Interviewer: What chemical problem does this site pose?

Designer: It is a mixed surface. The target is the UPF0125 protein DEM34_04970 from Spiribacter halobius. Its strands offer small greasy residues, Ala15, Ala17 and Ile24, right beside charged Arg76 and Glu78. Around them run loops with Pro19, Pro57, His63, Arg81 and Leu83. A binder has to cover the greasy parts without leaving the charges unanswered.

Interviewer: Here are the two chains, starting with the target, which may be one domain of the protein.
Target: MAGSEATAYLSVEVAYARPERQEIVAVQVPAGTTVAGAIDASGIRERFPEIDLGAQPVGIYGHVVELTTRVRDRDRIEIYRPLQADPKAQRRERARRQRRRR
Starting binder, a 78-residue minibinder: SEEDYAELQLNQVKFYVEEYGPMYSKKYRKKLKKYGKKAAKRLKKAVGNRKKIAKIAIAFEKTLEKLLAEADEDEDED

Modelled complex:
Amino acid sequence: MAGSEATAYLSVEVAYARPERQEIVAVQVPAGTTVAGAIDASGIRERFPEIDLGAQPVGIYGHVVELTTRVRDRDRIEIYRPLQADPKAQRRERARRQRRRR
Amino acid sequence: SEEDYAELQLNQVKFYVEEYGPMYSKKYRKKLKKYGKKAAKRLKKAVGNRKKIAKIAIAFEKTLEKLLAEADEDEDED
Repeated sequence: MAGSEATAYLSVEVAYARPERQEIVAVQVPAGTTVAGAIDASGIRERFPEIDLGAQPVGIYGHVVELTTRVRDRDRIEIYRPLQADPKAQRRERARRQRRRR
Repeated sequence: SEEDYAELQLNQVKFYVEEYGPMYSKKYRKKLKKYGKKAAKRLKKAVGNRKKIAKIAIAFEKTLEKLLAEADEDEDED
């Protein structure tokens, strides 16, 4: 029996792009692997130490997903860079100043 | 591939539009989509020219930051 193949493996890519430098890393991961798990397996964070998954959204083909989302075969997981002037941070800070905490 | 190089920046543009658009009114969301489509066309034309792709991506990010700062001032909720 080919029972050694009971765990399906998926071929996925993990990508990170700065405007002037991009890396795409191909990995094979077990079925059921999450986006976070695939990023870990890729080793891309060692190549780009500035990646902070707590602050940077990730997505699949331009659509944001949760780190707990399970990957599918031939997915490309993309780690997006936020804008350098994060509008959410600016909006939050302005609201705090308007409330005038003492 | 050179197509993958451009596609990653195209998807970065798509992310910006989809992530920031809902934070603002339909007026600014439409402007965001318009700028995103223009940047996408320029990126597609620049396939094979990595320096040009980088310039387009940087220019779009600066344009977007300016637009969103304008929108944030216009739509400040207090």

Designer: The binder meets the target mostly through helix 1, with helix 3 alongside. One caution: the structures and the binding outcomes discussed here are all computed predictions, and none is a measurement.

Interviewer: The first round pairs Tyr5Arg, early in helix 1, with Leu68Ala, late in helix 3. Would they leave the binder holding the target any differently from the reference, which is the starting design?

Designer: No, the prediction is essentially no different, so the reference stays. Binder Tyr5 lies against target Gln22 and hydrogen-bonds to it through its own backbone. Arg5 reaches Gln22's backbone with its side chain instead, so one polar link probably stands in for another. Leu68 has only a marginal contact with target Leu83, and Ala68 sits against Pro87.

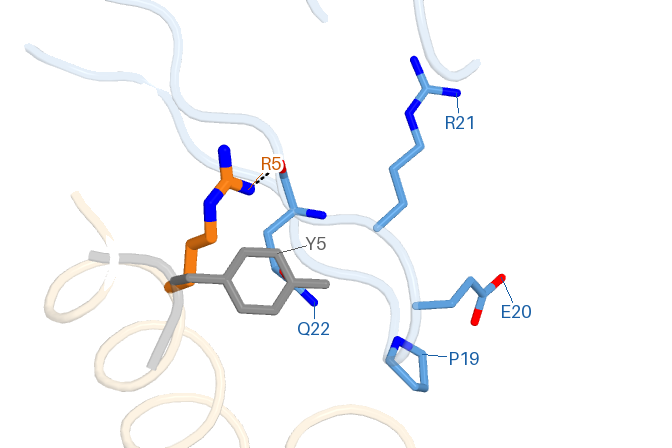
Close-up of Tyr5Arg, old side chain gray and new one orange, with target residues Pro19, Glu20, Arg21 and Gln22 in blue. Here and below, any dashes link polar atoms that lie close in one sampled model; the text goes by what most predictions agree on, which may be fewer bonds.

Interviewer: Next come Leu8Phe and Glu18Asp, both in helix 1. Compared with the reference, does binding improve?

Designer: No, predicted binding is on a par, and the reference is unchanged. Binder Leu8 nestles among target Ala15, Ala17, Gln22, Ile24 and Glu78. Phe8 keeps the alanines and Glu78, gives up Gln22 and Ile24, and picks up Tyr16 and Tyr80. Glu18 grazes Gly62 and His63, and the shorter Asp18 has no lasting contact. The exchange at position 8 may roughly balance, though the pairing hides each share.

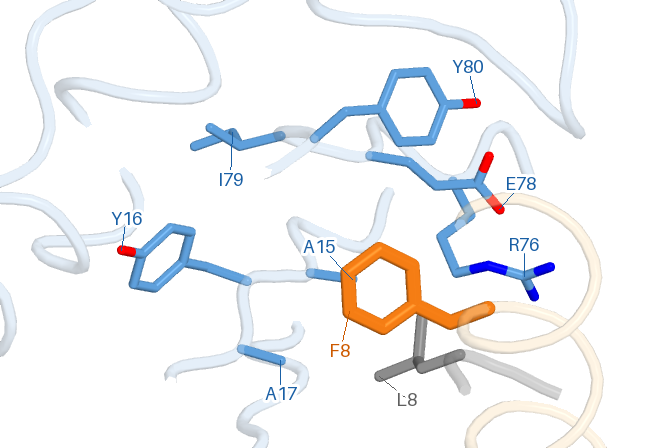
Close-up of Leu8Phe with target residues Ala15, Tyr16, Ala17, Arg76, Glu78, Ile79 and Tyr80.

Interviewer: This round has three helix 1 substitutions: Tyr5Arg, Gln9Asn and Met23Leu. Is the result worse than the reference at binding?

Designer: No, it is predicted to be equivalent, and nothing is carried forward. Arg5 again bonds to the backbone of target Gln22. Gln9 starts with side-chain hydrogen bonds to Arg18's backbone and to Arg81; Asn9, one carbon shorter, loses both and only brushes Pro19 and Gln22. Met23 rests on target Lys88, while Leu23 touches Arg92 through a backbone hydrogen bond. The contacts don't show why losing the Gln9 bonds costs so little here.

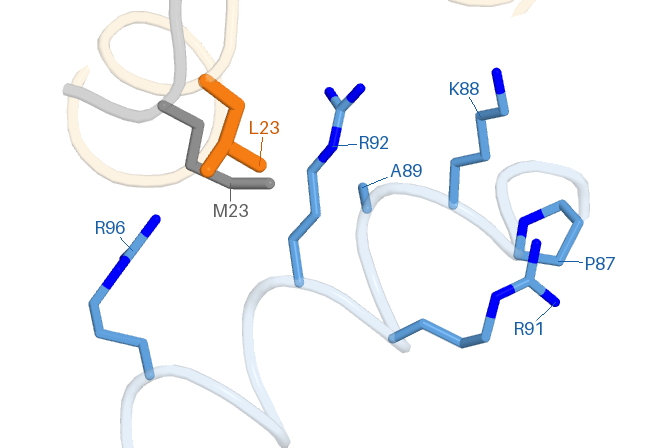
Close-up of Met23Leu with target residues Pro87, Lys88, Ala89, Arg91, Arg92 and Arg96.

Interviewer: Now Tyr5His and Leu8Asn in helix 1, with Glu65Asp in helix 3. Would this binder hold the target any differently?

Designer: Essentially not, according to the prediction, so the reference stands. His5 keeps the Gln22 contacts and adds a side-chain hydrogen bond to Pro19's backbone. Asn8 gives up most of Leu8's greasy neighbors but stays on target Ile24 and hydrogen-bonds to Arg76. Asp65 still lies against Leu83, as Glu65 does. The new polar bonds may offset the lost greasy contact, but the three changes can't be separated.

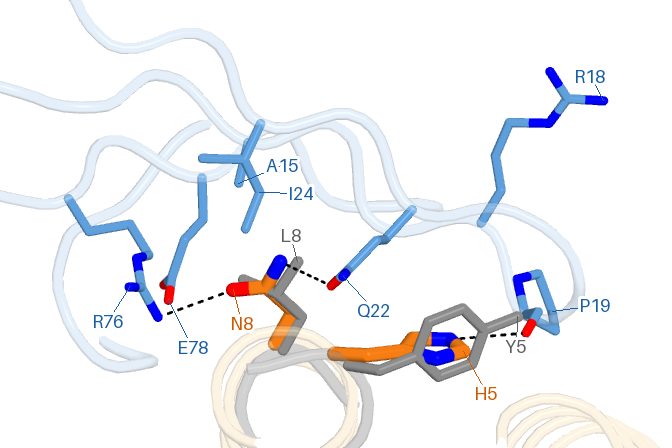
Close-up of Leu8Asn and Tyr5His with target residues Ala15, Arg18, Pro19, Gln22, Ile24, Arg76 and Glu78.

Interviewer: Glu65Leu in helix 3 comes with Glu77Trp in the tail. Does binding improve on the reference?

Designer: No, the model puts it level, and the reference is kept. Leu65 rests on target Leu83 just as Glu65 does. Neither Glu77 nor Trp77 holds a lasting contact; a large aromatic probably adds little where it has nothing to lie against.

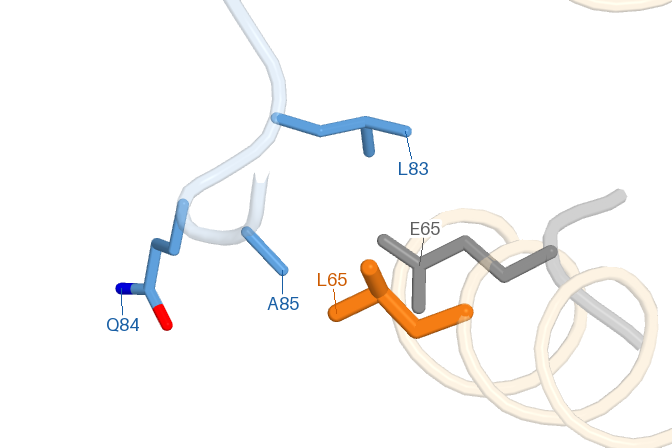
Close-up of Glu65Leu with target residues Leu83, Gln84 and Ala85.

Interviewer: Two helix 1 substitutions follow, Tyr5Met and Glu18Leu. Is this version worse than the reference?

Designer: No, it is predicted to bind better, so Met5 and Leu18 enter the reference. Met5 still covers target Gln22 but lacks Tyr5's backbone hydrogen bond. Leu18 settles on His63, which Glu18 only grazes. Swapping a charge for a greasy side chain there may help, yet the two changes arrive together and neither can claim the gain. Nearby, binder Lys14 also gains a hydrogen bond to Tyr61's backbone.

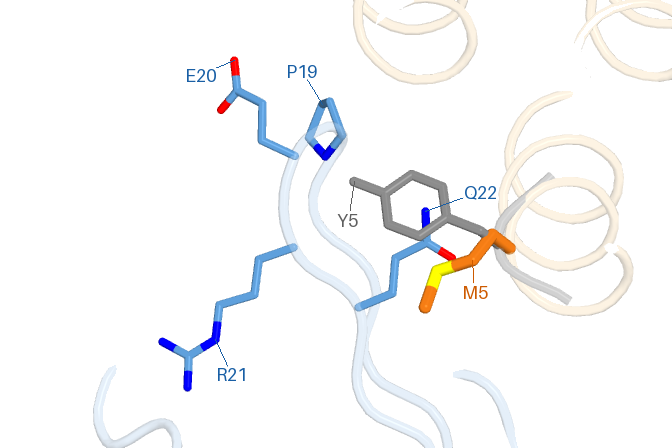
Close-up of Tyr5Met with target residues Pro19, Glu20, Arg21 and Gln22.

Interviewer: Leu8Phe returns, this time alone on the updated reference. Would it change how the binder holds the target?

Designer: Yes, it is predicted to bind more weakly, and Leu8 stays. Leu8 touches target Ala15, Ala17, Ile24 and Glu78. Phe8 holds the alanines and Glu78 and gains Tyr16, but loses Ile24. The larger, flat ring is probably a poorer match for this patch than compact leucine.

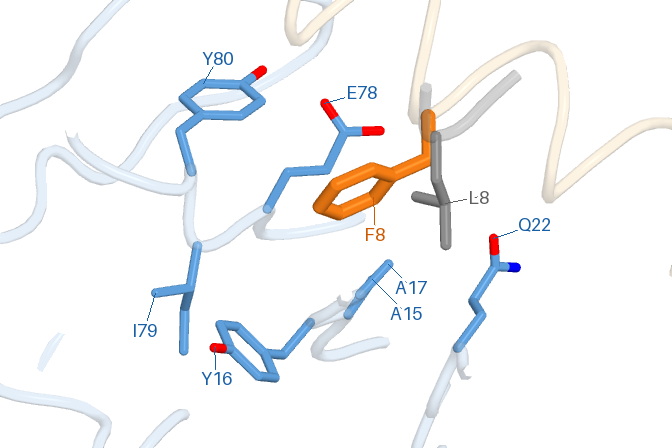
Close-up of Leu8Phe with target residues Ala15, Tyr16, Ala17, Gln22, Glu78, Ile79 and Tyr80.

Interviewer: Tyr16Leu, in the middle of helix 1, is also tested alone. Is binding improved?

Designer: Yes, the prediction improves, and Leu16 joins Met5 and Leu18 in the reference. Tyr16 lies on target Leu83 and hydrogen-bonds to Arg81's backbone. Leu16 gives up that bond and keeps Leu83. A purely greasy side chain likely suits a greasy partner better, enough to outweigh the lost bond.

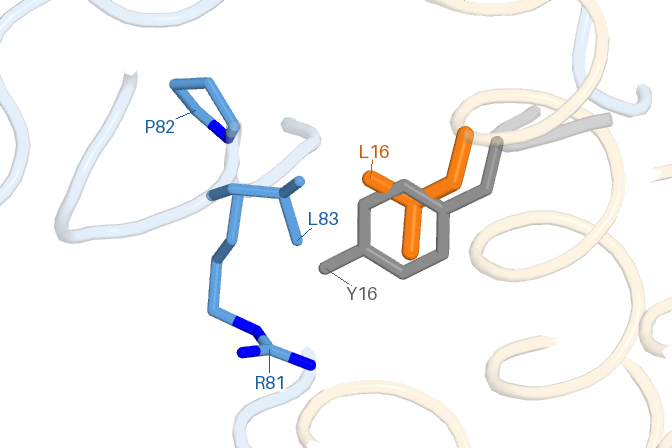
Close-up of Tyr16Leu with target residues Arg81, Pro82 and Leu83.

Interviewer: Then Glu19Tyr in helix 1, with Ile53Val and Ala57Tyr in helix 3. Is this version worse?

Designer: No, it is predicted to be better, and all three substitutions are carried forward. Glu19 barely reaches target Val64 and Arg92, whereas Tyr19 lies against Pro57. Tyr57 stays on Pro19, where Ala57 already sits. Val53 has no lasting contact, and Ile53 has only a faint one with Gln22. Aromatic rings often pair well with prolines, a plausible reason for the gain, but the round doesn't say which substitution matters.

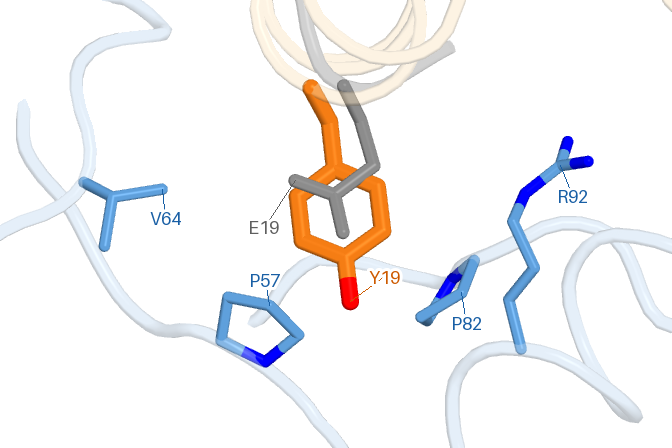
Close-up of Glu19Tyr with target residues Pro57, Val64, Pro82 and Arg92.

Interviewer: Leu8Phe appears again, now with Glu65Ile and Leu68Phe in helix 3. Would binding differ from the reference?

Designer: Yes, it is predicted to be far weaker, so the reference holds. Phe8 trades target Gln22 and Ile24 for Tyr16, Glu78 and Tyr80. Ile65 only grazes Leu83, while Phe68 now covers it. Elsewhere, binder Gln9 loses its bond to Arg18's backbone, and binder Asp4 leaves Ile24 and comes near Glu13, a like charge. That repulsion may contribute, but the three changes can't be untangled.

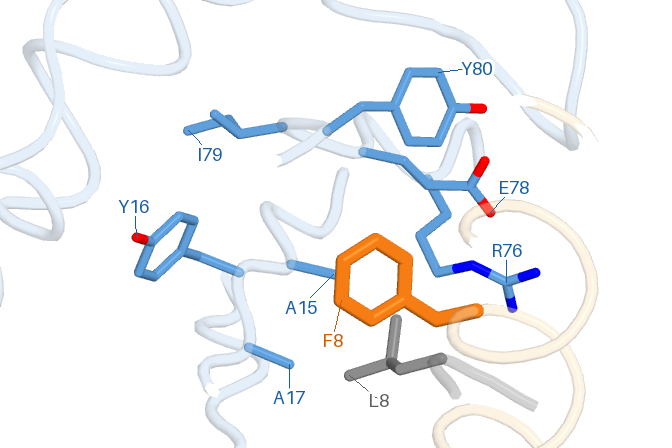
Close-up of Leu8Phe with target residues Ala15, Tyr16, Ala17, Arg76, Glu78, Ile79 and Tyr80.

Interviewer: Asp4Met and Leu18Phe in helix 1 join Leu68Met in helix 3. Does binding improve?

Designer: No, it is predicted to decline, and the reference is unchanged. Met4 still covers target Ile24 and Arg76, but without a charge it can't keep Asp4's salt bridge to Arg76, which may be part of the cost. Phe18 moves from His63 to Val64, and binder Lys14 loses its His63 hydrogen bond. Met68 gains firm contact with Leu83 and Pro87, evidently without rescuing the whole.

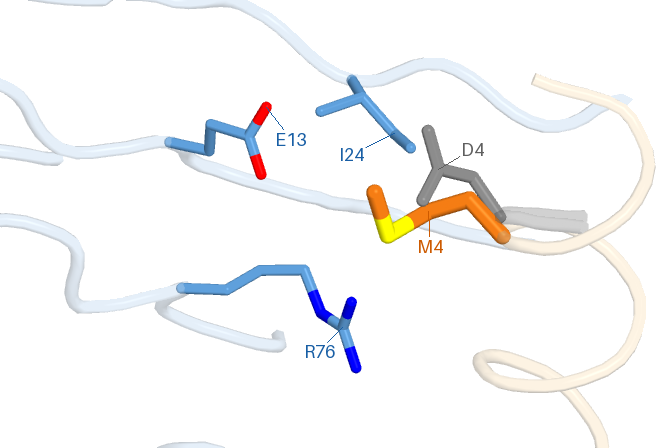
Close-up of Asp4Met with target residues Glu13, Ile24 and Arg76.

Interviewer: Phe15Glu and Leu16Ile in helix 1 come with Glu75Lys in the tail. Is this one worse than the reference?

Designer: Yes, it is predicted to be far worse, and nothing is kept. Phe15 fills a pocket of target Pro57, Val64, Tyr80 and Pro82; Glu15 keeps only Val64 and Tyr80. A charge among such greasy residues is a likely culprit, though not an isolated one. Ile16 stays on Leu83, and residue 75 has no lasting contact either way.

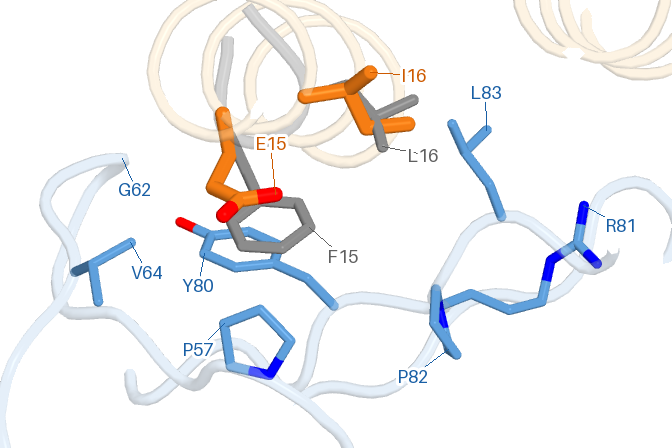
Close-up of Phe15Glu and Leu16Ile with target residues Pro57, Gly62, Val64, Tyr80, Arg81, Pro82 and Leu83.

Interviewer: Asn11Tyr in helix 1 is next, with Asp72Glu in helix 3 and Glu75Asp in the tail. Any difference in binding?

Designer: Yes, the model has it weaker, so Asn11 remains. Asn11 touches target Tyr61 and Glu78 and hydrogen-bonds to Glu78. Tyr11 covers both, plus Gly62, but lacks that bond, which may matter beside a charged residue. Glu72 gains a salt bridge with Arg91, and Asp75 touches nothing lasting.

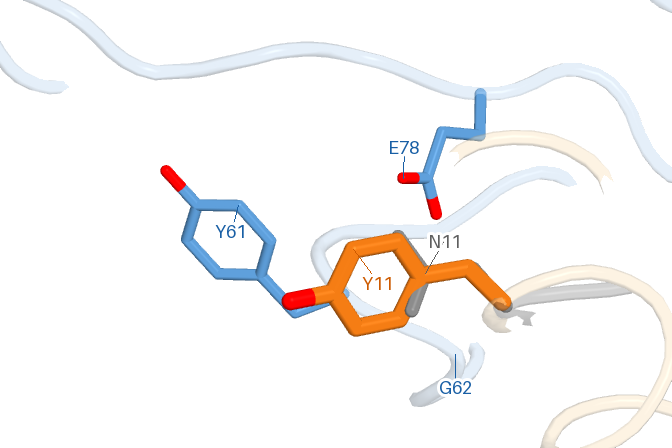
Close-up of Asn11Tyr with target residues Tyr61, Gly62 and Glu78.

Interviewer: Glu7Leu in helix 1 is combined with two tail substitutions, Glu75Tyr and Glu77Ala. Better than the reference?

Designer: No, predicted binding is on a par, and the reference stays. Glu7 forms a salt bridge with target Arg76, which Leu7 merely brushes. Asp4 also pairs with Arg76, so the charge probably isn't left unanswered. The tail residues make no lasting contact before or after.

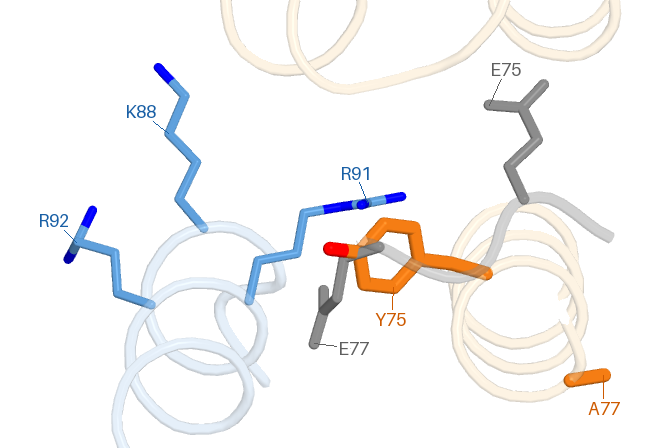
Close-up of Glu75Tyr and Glu77Ala with target residues Lys88, Arg91 and Arg92.

Interviewer: Leu8Phe is alone once more, on the present reference. Is it worse?

Designer: Yes, it is predicted to be far worse, and Leu8 stays. Phe8 again loses target Ile24, along with Gln22, and gains Tyr16, Glu78 and Tyr80. More neighbors don't mean a better fit: the ring is probably too bulky here. Asp4 again drifts toward Glu13, and Gln9 loses Arg18's backbone.

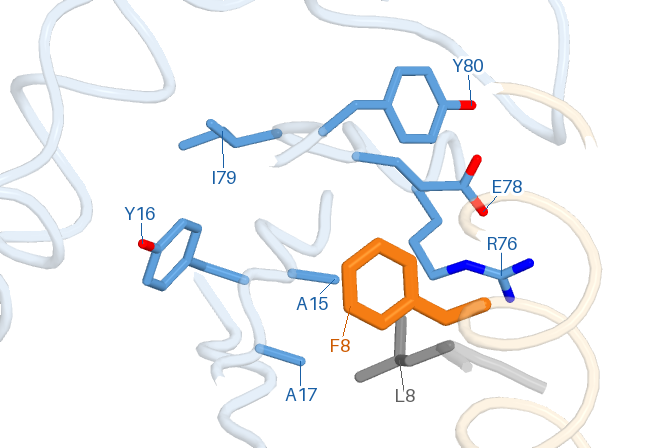
Close-up of Leu8Phe with target residues Ala15, Tyr16, Ala17, Arg76, Glu78, Ile79 and Tyr80.

Interviewer: And Leu8Phe with Gln9Asn, its neighbor in helix 1? Would the binder hold the target differently?

Designer: Yes, more weakly, by prediction, so neither is adopted. Phe8 touches target Ala15, Tyr16, Ala17 and Glu78, again without Ile24. Asn9 is probably too short to keep Gln9's hydrogen bond to Arg18's backbone, and it finds no lasting contact.

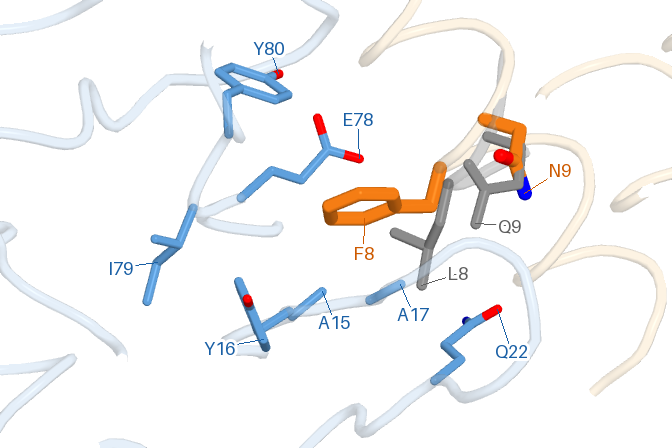
Close-up of Leu8Phe and Gln9Asn with target residues Ala15, Tyr16, Ala17, Gln22, Glu78, Ile79 and Tyr80.

Interviewer: Glu65Ile, in helix 3, is tried by itself. Does it improve on the reference?

Designer: No, it is predicted to be on a par, and Glu65 stays. Both side chains rest on target Leu83, so the contact that counts is probably much the same.

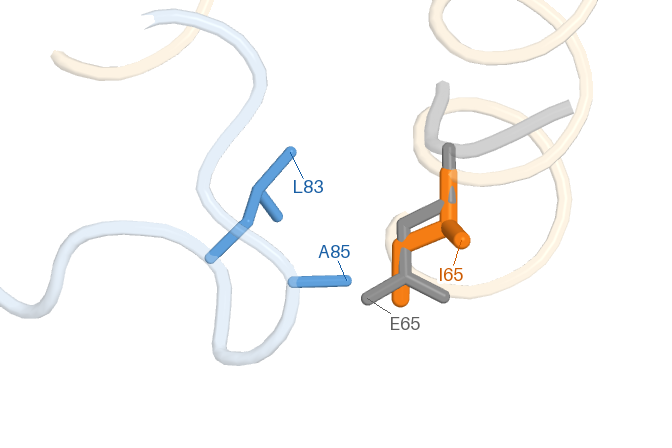
Close-up of Glu65Ile with target residues Leu83 and Ala85.

Interviewer: Which design stands at the end?

Designer: The one from the round with Tyr19, Val53 and Tyr57, which also carries Met5, Leu16 and Leu18. It is predicted to bind far more strongly than the starting design.
Final binder: SEEDMAELQLNQVKFLVLYYGPMYSKKYRKKLKKYGKKAAKRLKKAVGNRKKVAKIYIAFEKTLEKLLAEADEDEDED

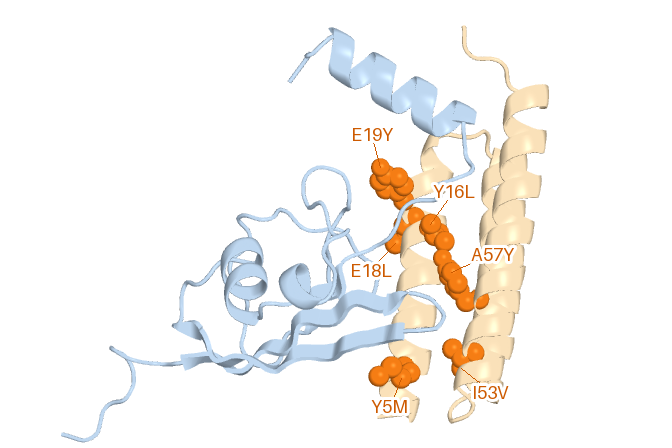
The whole final complex, target pale blue and binder pale orange, with side chains that differ from the start shown as orange spheres.

Interviewer: So what does this target want from a binder?

Designer: The predictions favor a greasy helix 1 face with a few well-placed polar groups. Position 8 gives the clearest lesson: leucine suits the patch of target Ala15, Ala17 and Ile24. Phenylalanine alone is predicted to be worse twice, though it looks neutral in the starting design alongside Glu18Asp. Position 16 favors leucine over tyrosine against Leu83.

Other lessons are less certain because substitutions came together. Position 15 seems to want an aromatic side chain among Pro57, Val64, Tyr80 and Pro82, and a charge there is best avoided. Methionine at 5, leucine at 18 and tyrosines at 19 and 57 all belong to improved combinations. Asp4, facing Arg76, and Asn11, facing Glu78, look worth keeping.

Some positions are forgiving. At 65, acidic and greasy residues alike can rest on Leu83, and Glu7 may be expendable while Asp4 remains. Changes in the tail at 75 and 77 find no lasting contact, so effort is better spent on helix 1.